The target, a nuclear transport factor 2 family protein from Kitasatospora purpeofusca: MSETGAQHYGAVALRHQYEAMTVGDMEQVVRHFAADLHYEEPSLGVVAHSPGEIAKGYQPWLTCARFTFPVLDAFGAGTRAALRWEMHGTILREMPGLVTPDHIGRTFIIHGATTAQFNDEQLIDRCGCYWDLGSFSAQFR

The starting design, a 65-residue minibinder: SDYDADDGYTYWEYRFAVKAAILLGLEDGMTEDELIEYVERIMRRYGFSERRIERAVDEVREAFA

Folding the sequences together gives this model.
């Protein structure tokens, strides 16, 4: 079994999670999270503590956009892993405060990274999802 | 609680709207008062609860404190 790199169990878990997001299979996304965790997404100023709270945060994207998550790089070591991803999407519906009906049909790309800490059951108990709101919003101006 | 406000928006949708409105207003060079009016207008237009609107205004004021 790989102890570091792209075939490390944590890297495989994160890649699977983002592949599940692409197809909208939220059950497969949240199965990688511990029942009680620390998840942060600083672009929105949000901290979540359960798989259910995280799933609720993902649902607006599934409603308002069609997208894929190309994984550019994934690696792990010990009980930690990281993933470099992009989100390639098309706006399907307005998003309050940012995306108006005039933007429907526009495409976007978000560049991001996710870090994870795994517990003894190999579930994520600390996670950070990092991307830039300003670079996303600039694409609609 | 603020997280379960009965306006039909999830907490994450609320956070997105607030952060985006503040970001766009600041990039346009709005004063504190202009930004408060802008944030209130946007959030009322989309039907966020008065409690969430008050919280968003507080967030603007704290940023300028």
């Amino acid at each position: 079994m790989s102890e570091t790199g792209a075939q490390h169990y944590g890297a495989v878990a994160l890649r699977h999670q983002y592949e599940a997001m692409t197809v909208g299979d939220m059950e497969q996304v949240v199965r990688h999270f511990a029942a009680d965790l620390h998840y942060e997404e600083p672009s929105l100023g949000v901290v979540a503590h359960s798989p259910g709270e995280i799933a609720k945060g993902y649902q607006p994207w599934l409603t308002c956009a069609r997208f894929t998550f190309p994984v550019l790089d994934a690696f792990g070591a010990g009980t930690r892993a990281a993933l470099r991803w992009e989100m390639h999407g098309t706006i399907l519906r307005e998003m309050p405060g940012l995306v108006t009906p005039d933007h429907i049909g526009r495409t976007f790309i978000i560049h991001g990274a996710t870090t994870a800490q795994f517990n003894d059951e190999q579930l994520i108990d600390r996670c950070g999802c990092y991307w830039d709101l300003g670079s996303f919003s600039a694409q609609f101006r | 609680s603020d997280y379960d406000a009965d306006d039909g928006y999830t907490y994450w949708e609320y956070r997105f709207a607030v952060k985006a409105a503040i970001l766009l207003g600041l990039e346009d060079g709005m004063t504190e008062d202009e930004l408060i009016e802008y944030v209130e207008r946007i959030m009322r237009r989309y039907g966020f609860s008065e409690r969430r609107i008050e919280r968003a205004v507080d967030e603007v004021r704290e940023a300028f404190a």

The binder lays its first helix across a largely nonpolar site that includes target Tyr39, Leu44, Val46, Trp61, Leu133 and Phe136, with the charged Glu41 and Arg141 alongside. A target loop carrying Glu94, Met95, Pro96 and Leu98 meets both this helix and the end of the binder's second helix.

All structures and outcomes here are computed predictions, with no laboratory measurement behind them. Each round makes one or two replacements in the template, meaning the best binder so far.

## Round 1: position 19

If you try threonine in place of Lys19, what outcome for binding would you anticipate?

Result: A predicted decline. In the template, this first-helix lysine rests against target Leu44, while the variant has no reliable bound structure. Threonine is shorter and less suited to helices, so lost reach or a less stable helix could be responsible.

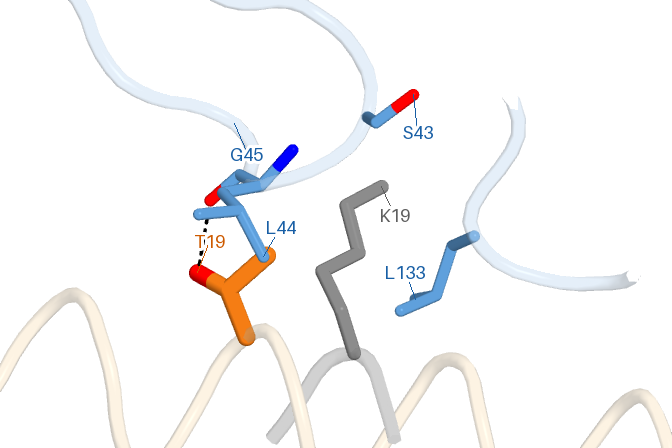
Threonine in place of Lys19 near target Leu44 and Leu133, with the old side chain gray, the new one orange and the target's residues blue. Throughout, dashed lines are the polar contacts of just the one model drawn; the discussion ignores those that don't recur across predictions.

## Round 2: position 12

Suppose leucine goes in place of Trp12. Would that be an upgrade for binding?

Result: No, a predicted downgrade. From the first helix, the tryptophan contacts target Tyr39, Glu41, Leu44, Val46 and Gly57 and hydrogen-bonds to the backbone of Glu53. The variant cannot be placed with confidence. Leucine is also nonpolar, but probably cannot cover the surface that a broad, flat ring does.

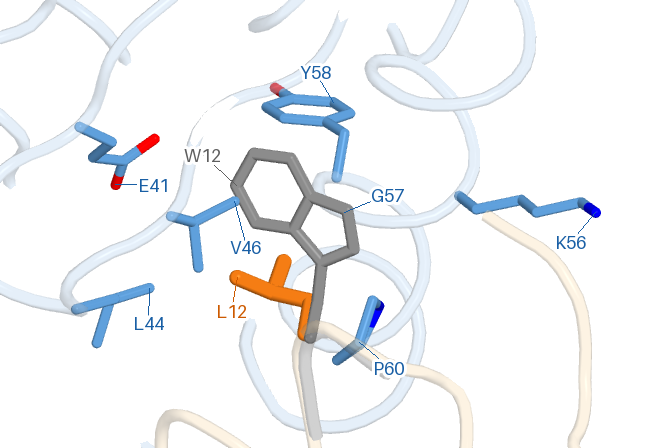
Leucine in place of Trp12, laid onto the template's pose near target Glu41, Leu44, Val46 and Gly57.

## Round 3: positions 10 and 24

In which direction does affinity shift with valine in place of Thr10 and arginine in place of Leu24?

Result: Downward; affinity is predicted to drop. Thr10, in a binder loop, only grazes target Lys56 and Pro60, while Leu24 on the first helix lies against target Arg141. No dependable pose emerges. Repulsion between two arginines is plausible, but the replacements cannot be judged separately.

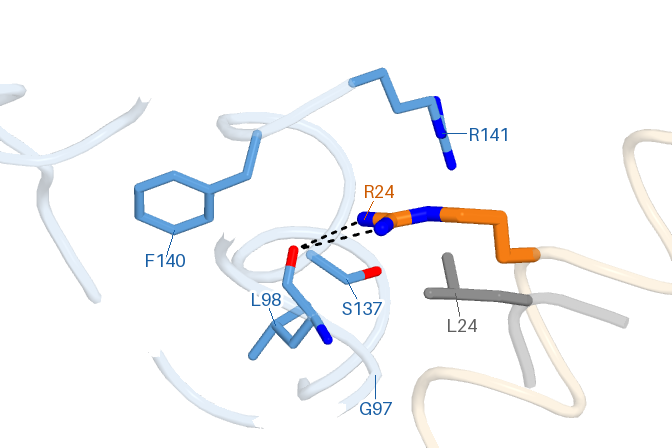
Arginine in place of Leu24, near target Leu98, Phe140 and Arg141.

## Round 4: positions 11 and 15

Would leucine in place of Tyr11, with serine in place of Arg15, be a step backward?

Result: Yes, predicted binding worsens. Both original residues reach from the first helix to target Val46, and the arginine also hydrogen-bonds to the backbone of target Leu44. The variant's placement is uncertain. Smaller side chains may leave this edge of the site uncovered, though either replacement could account for the loss.

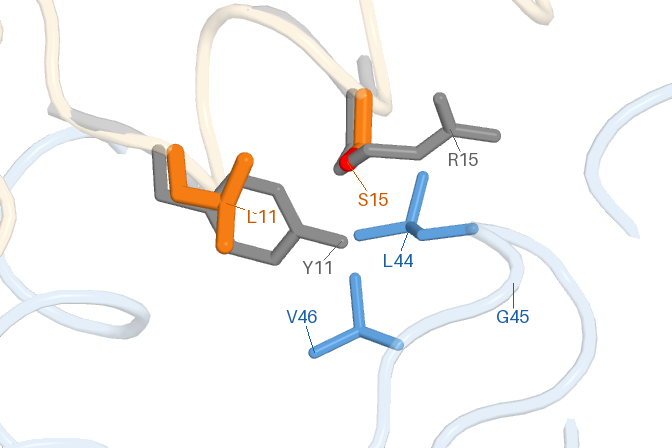
Leucine in place of Tyr11 and serine in place of Arg15, laid onto the template's pose beside target Leu44, Gly45 and Val46.

## Round 5: positions 10 and 38

With serine in place of Thr10 and lysine in place of Tyr38, is the variant affinity-enhancing, affinity-reducing or neutral?

Result: Strongly affinity-enhancing in the prediction, and it becomes the template. Serine brushes target Lys56 and Pro60 just as threonine does, and neither residue at position 38, in the second helix, holds a steady target contact.

The shifts lie elsewhere. Binder Trp12 gains a hydrogen bond to target Glu41 but leaves Leu44, binder Leu24 meets target Leu98, and binder Tyr9 leaves target Pro96. The binder may be settling differently, but neither replacement can be credited alone.

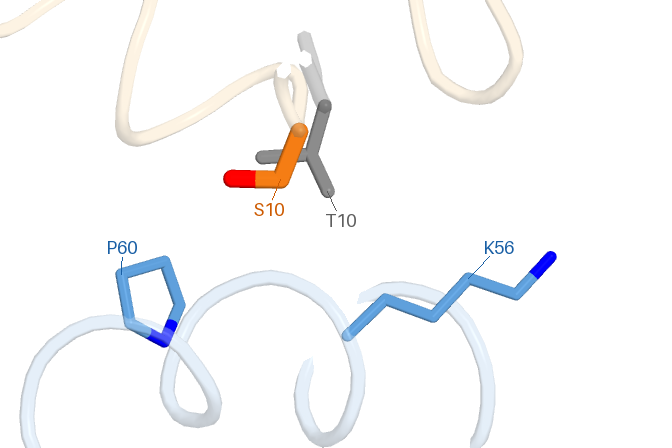
Serine in place of Thr10, beside target Lys56 and Pro60.

## Round 6: position 46

Is tryptophan in place of Tyr46 worth synthesizing if the goal is tighter binding?

Result: No, it is predicted to bind far worse. This second-helix tyrosine sits against target Glu94 and Pro96. Tryptophan keeps both contacts and adds Met95, and binder Tyr9 returns to target Pro96, but binder Leu24 loses target Leu98. The bulkier ring may nudge the binder out of its preferred position.

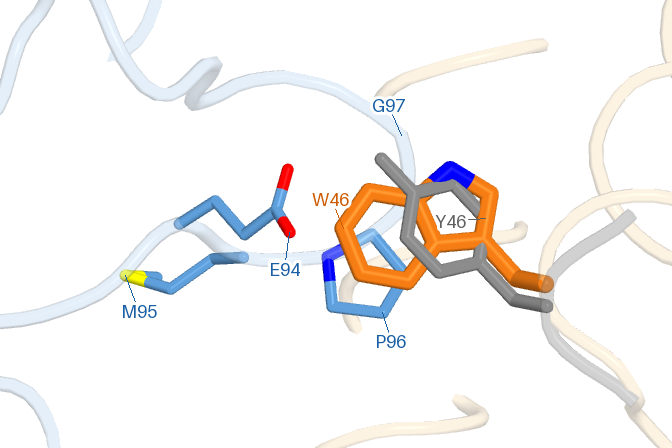
Tryptophan in place of Tyr46, against target Glu94, Met95 and Pro96.

## Round 7: position 20

What would you anticipate from serine in place of Ala20?

Result: A predicted improvement, and this variant is the new template. The alanine, on the first helix, touches target Gly97; serine touches both Gly97 and Leu98. It forms no steady hydrogen bond to the target, so the benefit may come from a slightly larger side chain fitting more snugly against the loop.

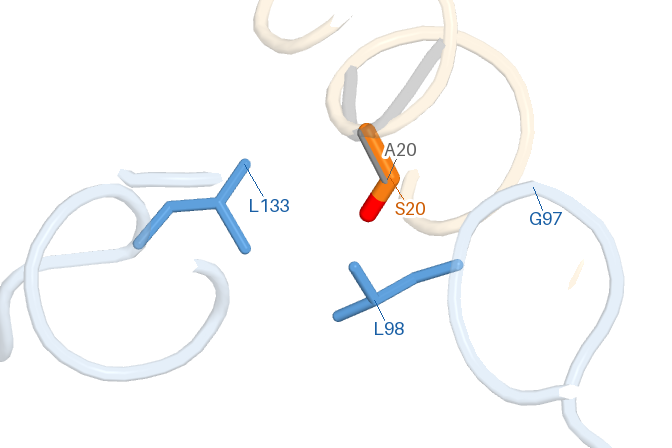
Serine in place of Ala20, near target Gly97, Leu98 and Leu133.

## Round 8: positions 12 and 40

Suppose phenylalanine goes in place of Trp12 and lysine in place of Glu40. Is that an upgrade?

Result: No, a large predicted downgrade. Phenylalanine retains target Tyr39, Val46, Ala48 and Gly57, but gives up the tryptophan's contacts with Ile54, Tyr58 and Trp61 and its hydrogen bond to Glu41. Binder Glu13 also loses a salt bridge to target Arg93.

Position 40, in the second helix, has no lasting target contact either way, although reversing its charge could affect the binder itself. This pair alone cannot assign the blame.

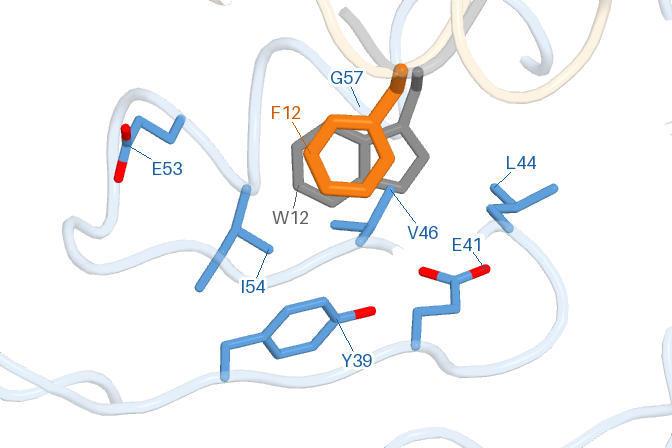
Phenylalanine in place of Trp12, near target Tyr39, Glu41, Val46 and Gly57.

## Round 9: position 24

Which way does tyrosine in place of Leu24 shift affinity?

Result: Downward, by the prediction. Tyrosine keeps the leucine's contact with target Leu98 and adds packing and hydrogen bonds with Ser137 and Arg141. Binder Ser20 trades its packing against target Gly97 for a hydrogen bond to that residue's backbone. The contacts do not explain the decline, a reminder that extra hydrogen bonds need not make a better design.

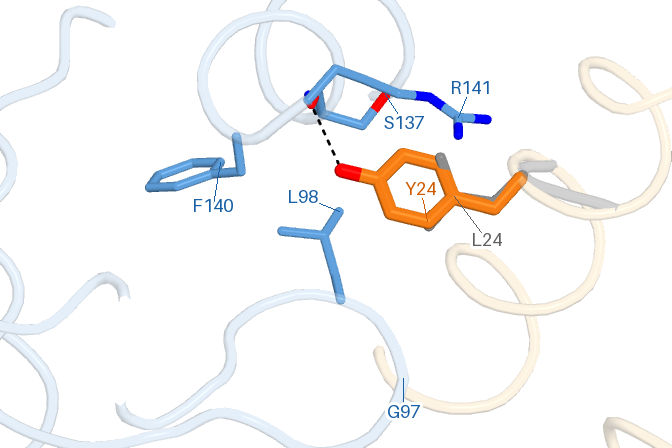
Tyrosine in place of Leu24, near target Leu98, Ser137 and Arg141.

## Round 10: positions 12 and 55

Would phenylalanine in place of Trp12, with lysine in place of Arg55, be a step backward?

Result: No, in the prediction it is more like standing still, and the template is kept. Phenylalanine lies against target Tyr39, Val46, Gly57 and Tyr58, without the tryptophan's hydrogen bond to Glu41. Position 55, in the third helix, makes no steady target contact before or after.

The smaller ring can therefore be tolerated, which suggests that the loss in round 8 involves the lysine at position 40, alone or in combination.

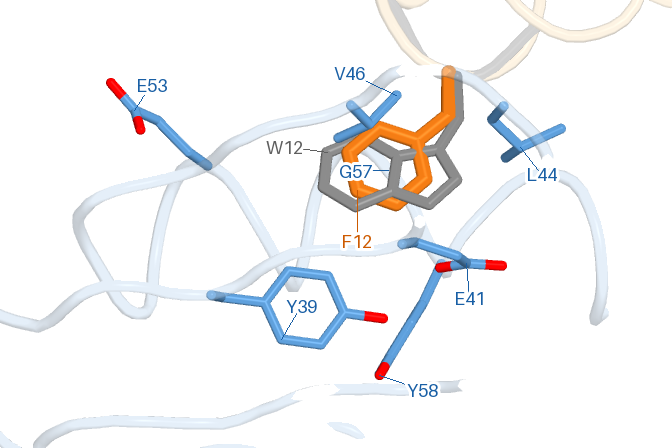
Phenylalanine in place of Trp12, near target Tyr39, Val46, Gly57 and Tyr58.

## Round 11: position 12

How would you classify aspartate in place of Trp12: affinity-enhancing, affinity-reducing or neutral?

Result: Strongly affinity-reducing in the prediction, with no trustworthy bound structure. The tryptophan fills a pocket lined by target Tyr39, Val46, Ile54, Tyr58 and Trp61. Aspartate would leave much of it empty and bring a negative charge near target Glu41. Together with the leucine and phenylalanine variants, this points to a preference for an aromatic ring.

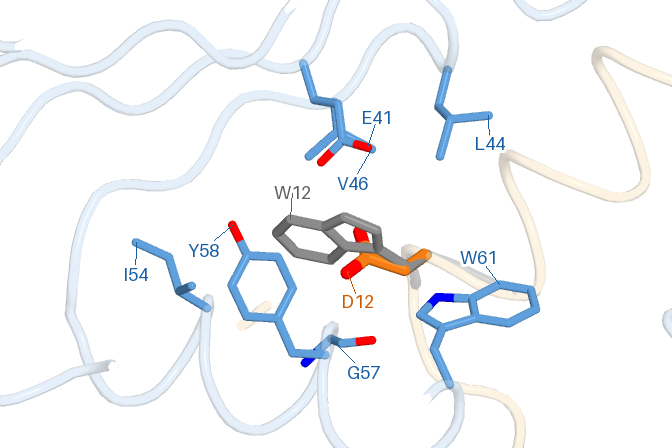
Aspartate in place of Trp12, laid onto the template's pose near target Glu41, Val46, Tyr58 and Trp61.

## Round 12: positions 19 and 21

For tighter binding, is it worth making glutamine in place of Lys19 together with glutamate in place of Ala21?

Result: No, predicted binding is far worse. On the first helix, the lysine leans on target Leu44 and the alanine just reaches target Gly97. The variant yields no convincing pose. Losing the lysine also goes badly in round 1, but here a new acid beside the target's loop could contribute as well.

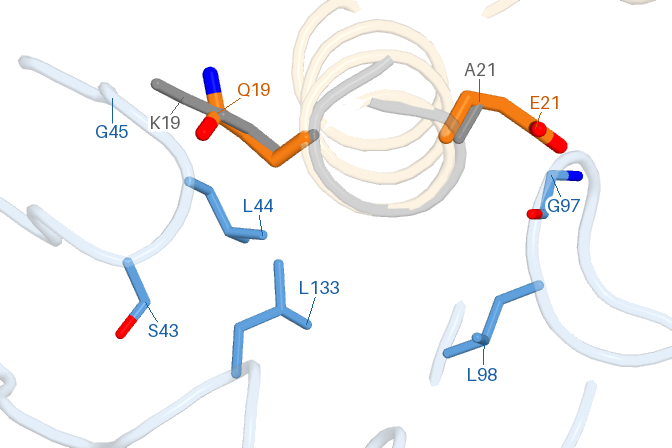
Glutamine in place of Lys19 and glutamate in place of Ala21, near target Leu44, Gly97 and Leu98.

## Round 13: position 21

If you try leucine in place of Ala21, what would you expect?

Result: Essentially no predicted change, so the template stays. Leucine turns a glancing contact with target Gly97 into real packing, and binder Tyr9 picks up target Pro96. Meanwhile, binder Ser20 loses target Leu98 and binder Glu13 loses its salt bridge to target Arg93. The gains and losses may cancel.

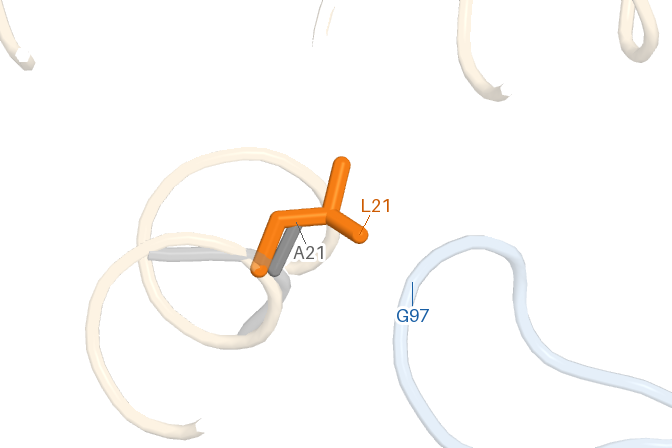
Leucine in place of Ala21, beside target Gly97.

## Round 14: position 4

Would swapping in glutamate in place of Asp4 be an upgrade?

Result: No, the prediction is more of a wash, and the replacement is not kept. Neither side chain in this binder loop stays in touch with the target. Lengthening it while keeping its charge presumably leaves the interface undisturbed.

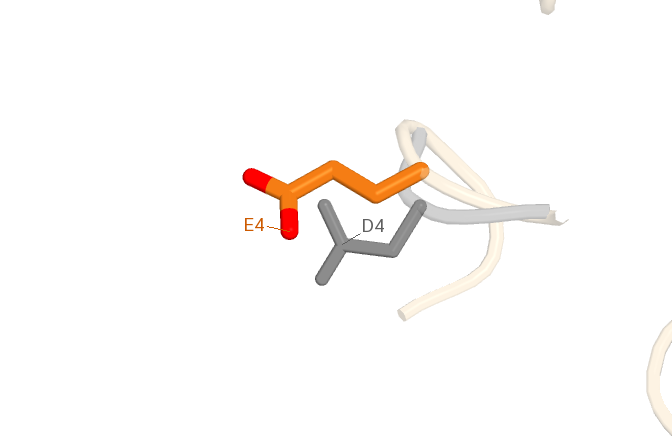
Glutamate in place of Asp4, with no target residue close enough to be drawn.

## Round 15: position 16

In which direction does tyrosine in place of Phe16 move affinity?

Result: Sharply downward, as modelled. The phenylalanine projects from the first helix into a nonpolar cluster of target Leu44, Trp61, Met95, Leu98 and Phe136. Tyrosine loses Leu98 and Phe136, touches Pro60, and hydrogen-bonds to Trp61 and the backbone of Gly57.

Binder Ser20 gains hydrogen bonds to the target loop's backbone, but binder Tyr3, Trp12 and Glu13 lose their links to target Glu53, Glu41 and Arg93, respectively. Accommodating the hydroxyl appears to pull the ring from its nonpolar seat and unsettle its neighbours.

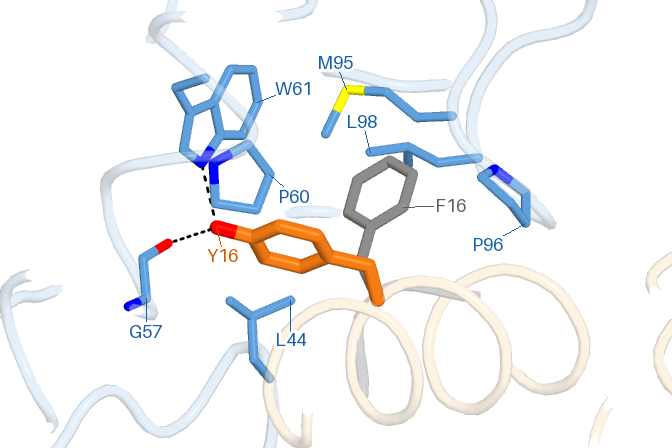
Tyrosine in place of Phe16, near target Leu44, Gly57, Trp61 and Met95.

## Round 16: positions 13 and 46

Is leucine in place of Glu13, with phenylalanine in place of Tyr46, a step backward?

Result: Yes, predicted binding worsens greatly. The first-helix glutamate contacts target Pro60 and Trp61 and pairs with Arg93, whereas leucine touches only Pro96. Phenylalanine stays against target Glu94 and Pro96 and adds Met95, but cannot make the hydrogen bond that Tyr46 offers Glu94 in this template.

Binder Tyr3, Trp12 and Ile42 gain packing, while binder Ser20 loses target Gly97. The missing polar links are a plausible cause, though their shares are unknown.

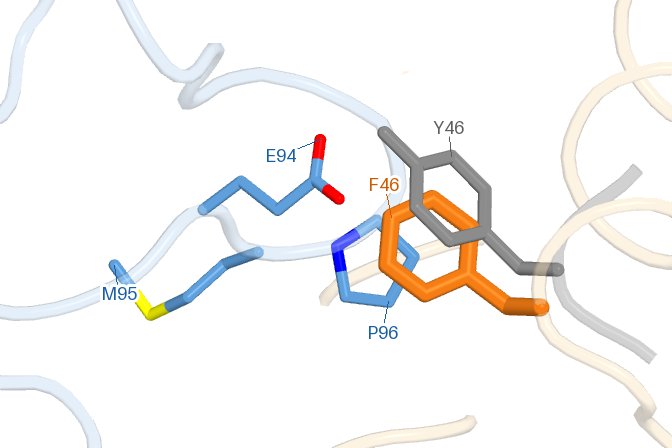
Phenylalanine in place of Tyr46, against target Glu94, Met95 and Pro96.

## Round 17: position 46

Is valine in place of Tyr46 affinity-enhancing, affinity-reducing or neutral?

Result: Affinity-reducing, according to the prediction. The tyrosine's packing on target Glu94 and Pro96 disappears along with its hydrogen bond, and binder Phe48 also loses target Pro96. Valine seems too short to reach the loop. Since tryptophan also fares worse, the position probably needs a particular fit more than bulk.

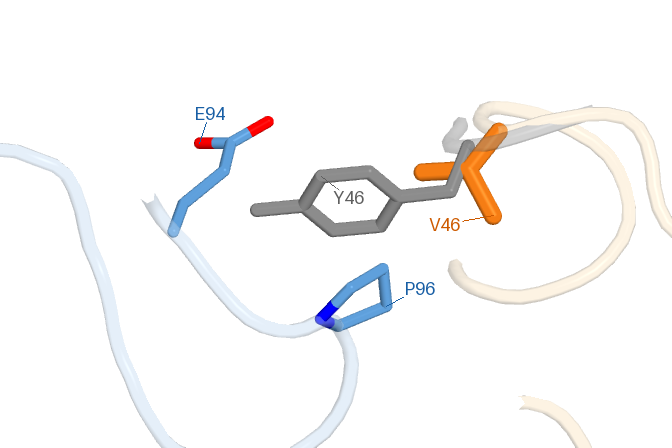
Valine in place of Tyr46, near target Glu94 and Pro96.

## What this target wants

The best design overall comes from round 7: SDYDADDGYSYWEYRFAVKSAILLGLEDGMTEDELIEKVERIMRRYGFSERRIERAVDEVREAFA

It carries serine in place of Thr10, lysine in place of Tyr38 and serine in place of Ala20. Its modelled interface is confident, and it is predicted to bind far better than the starting design.

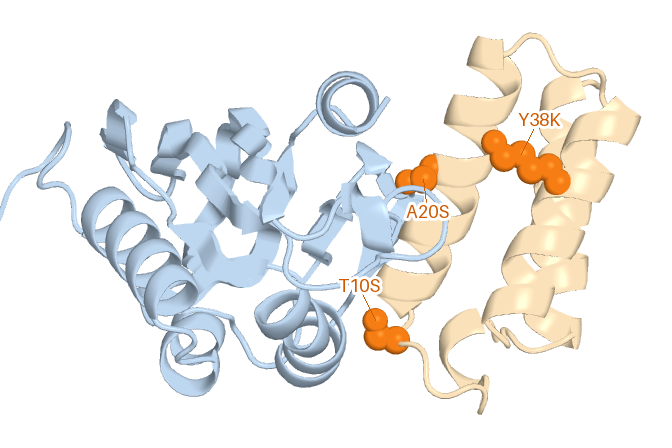
The whole final complex, with the target pale blue, the binder pale orange and the side chains that differ from the start as orange spheres.

The predictions favor a first helix anchored by aromatic rings: tryptophan at binder position 12, where phenylalanine can be tolerated, and phenylalanine at 16 in the target's nonpolar cluster. Along target Leu44 and Val46, they favor keeping the long side chain of binder Lys19 and the binder's Tyr11 and Arg15, which are tested only as a pair.

Against the target loop from Glu94 to Leu98, they favor serine at binder position 20, leucine at 24 and tyrosine at 46. Binder Ser10 and Lys38 are best kept together. Binder acids complement the target's arginines, with Glu13 meeting Arg93 and Glu27 and Asp28 meeting Arg141, though none is tested alone.

The predictions argue against leucine or aspartate at binder position 12, a ring hydroxyl at 16, threonine at 19, tyrosine at 24, and tryptophan or valine at 46. Added contacts offer no guarantee, since they often come at the expense of the fit nearby.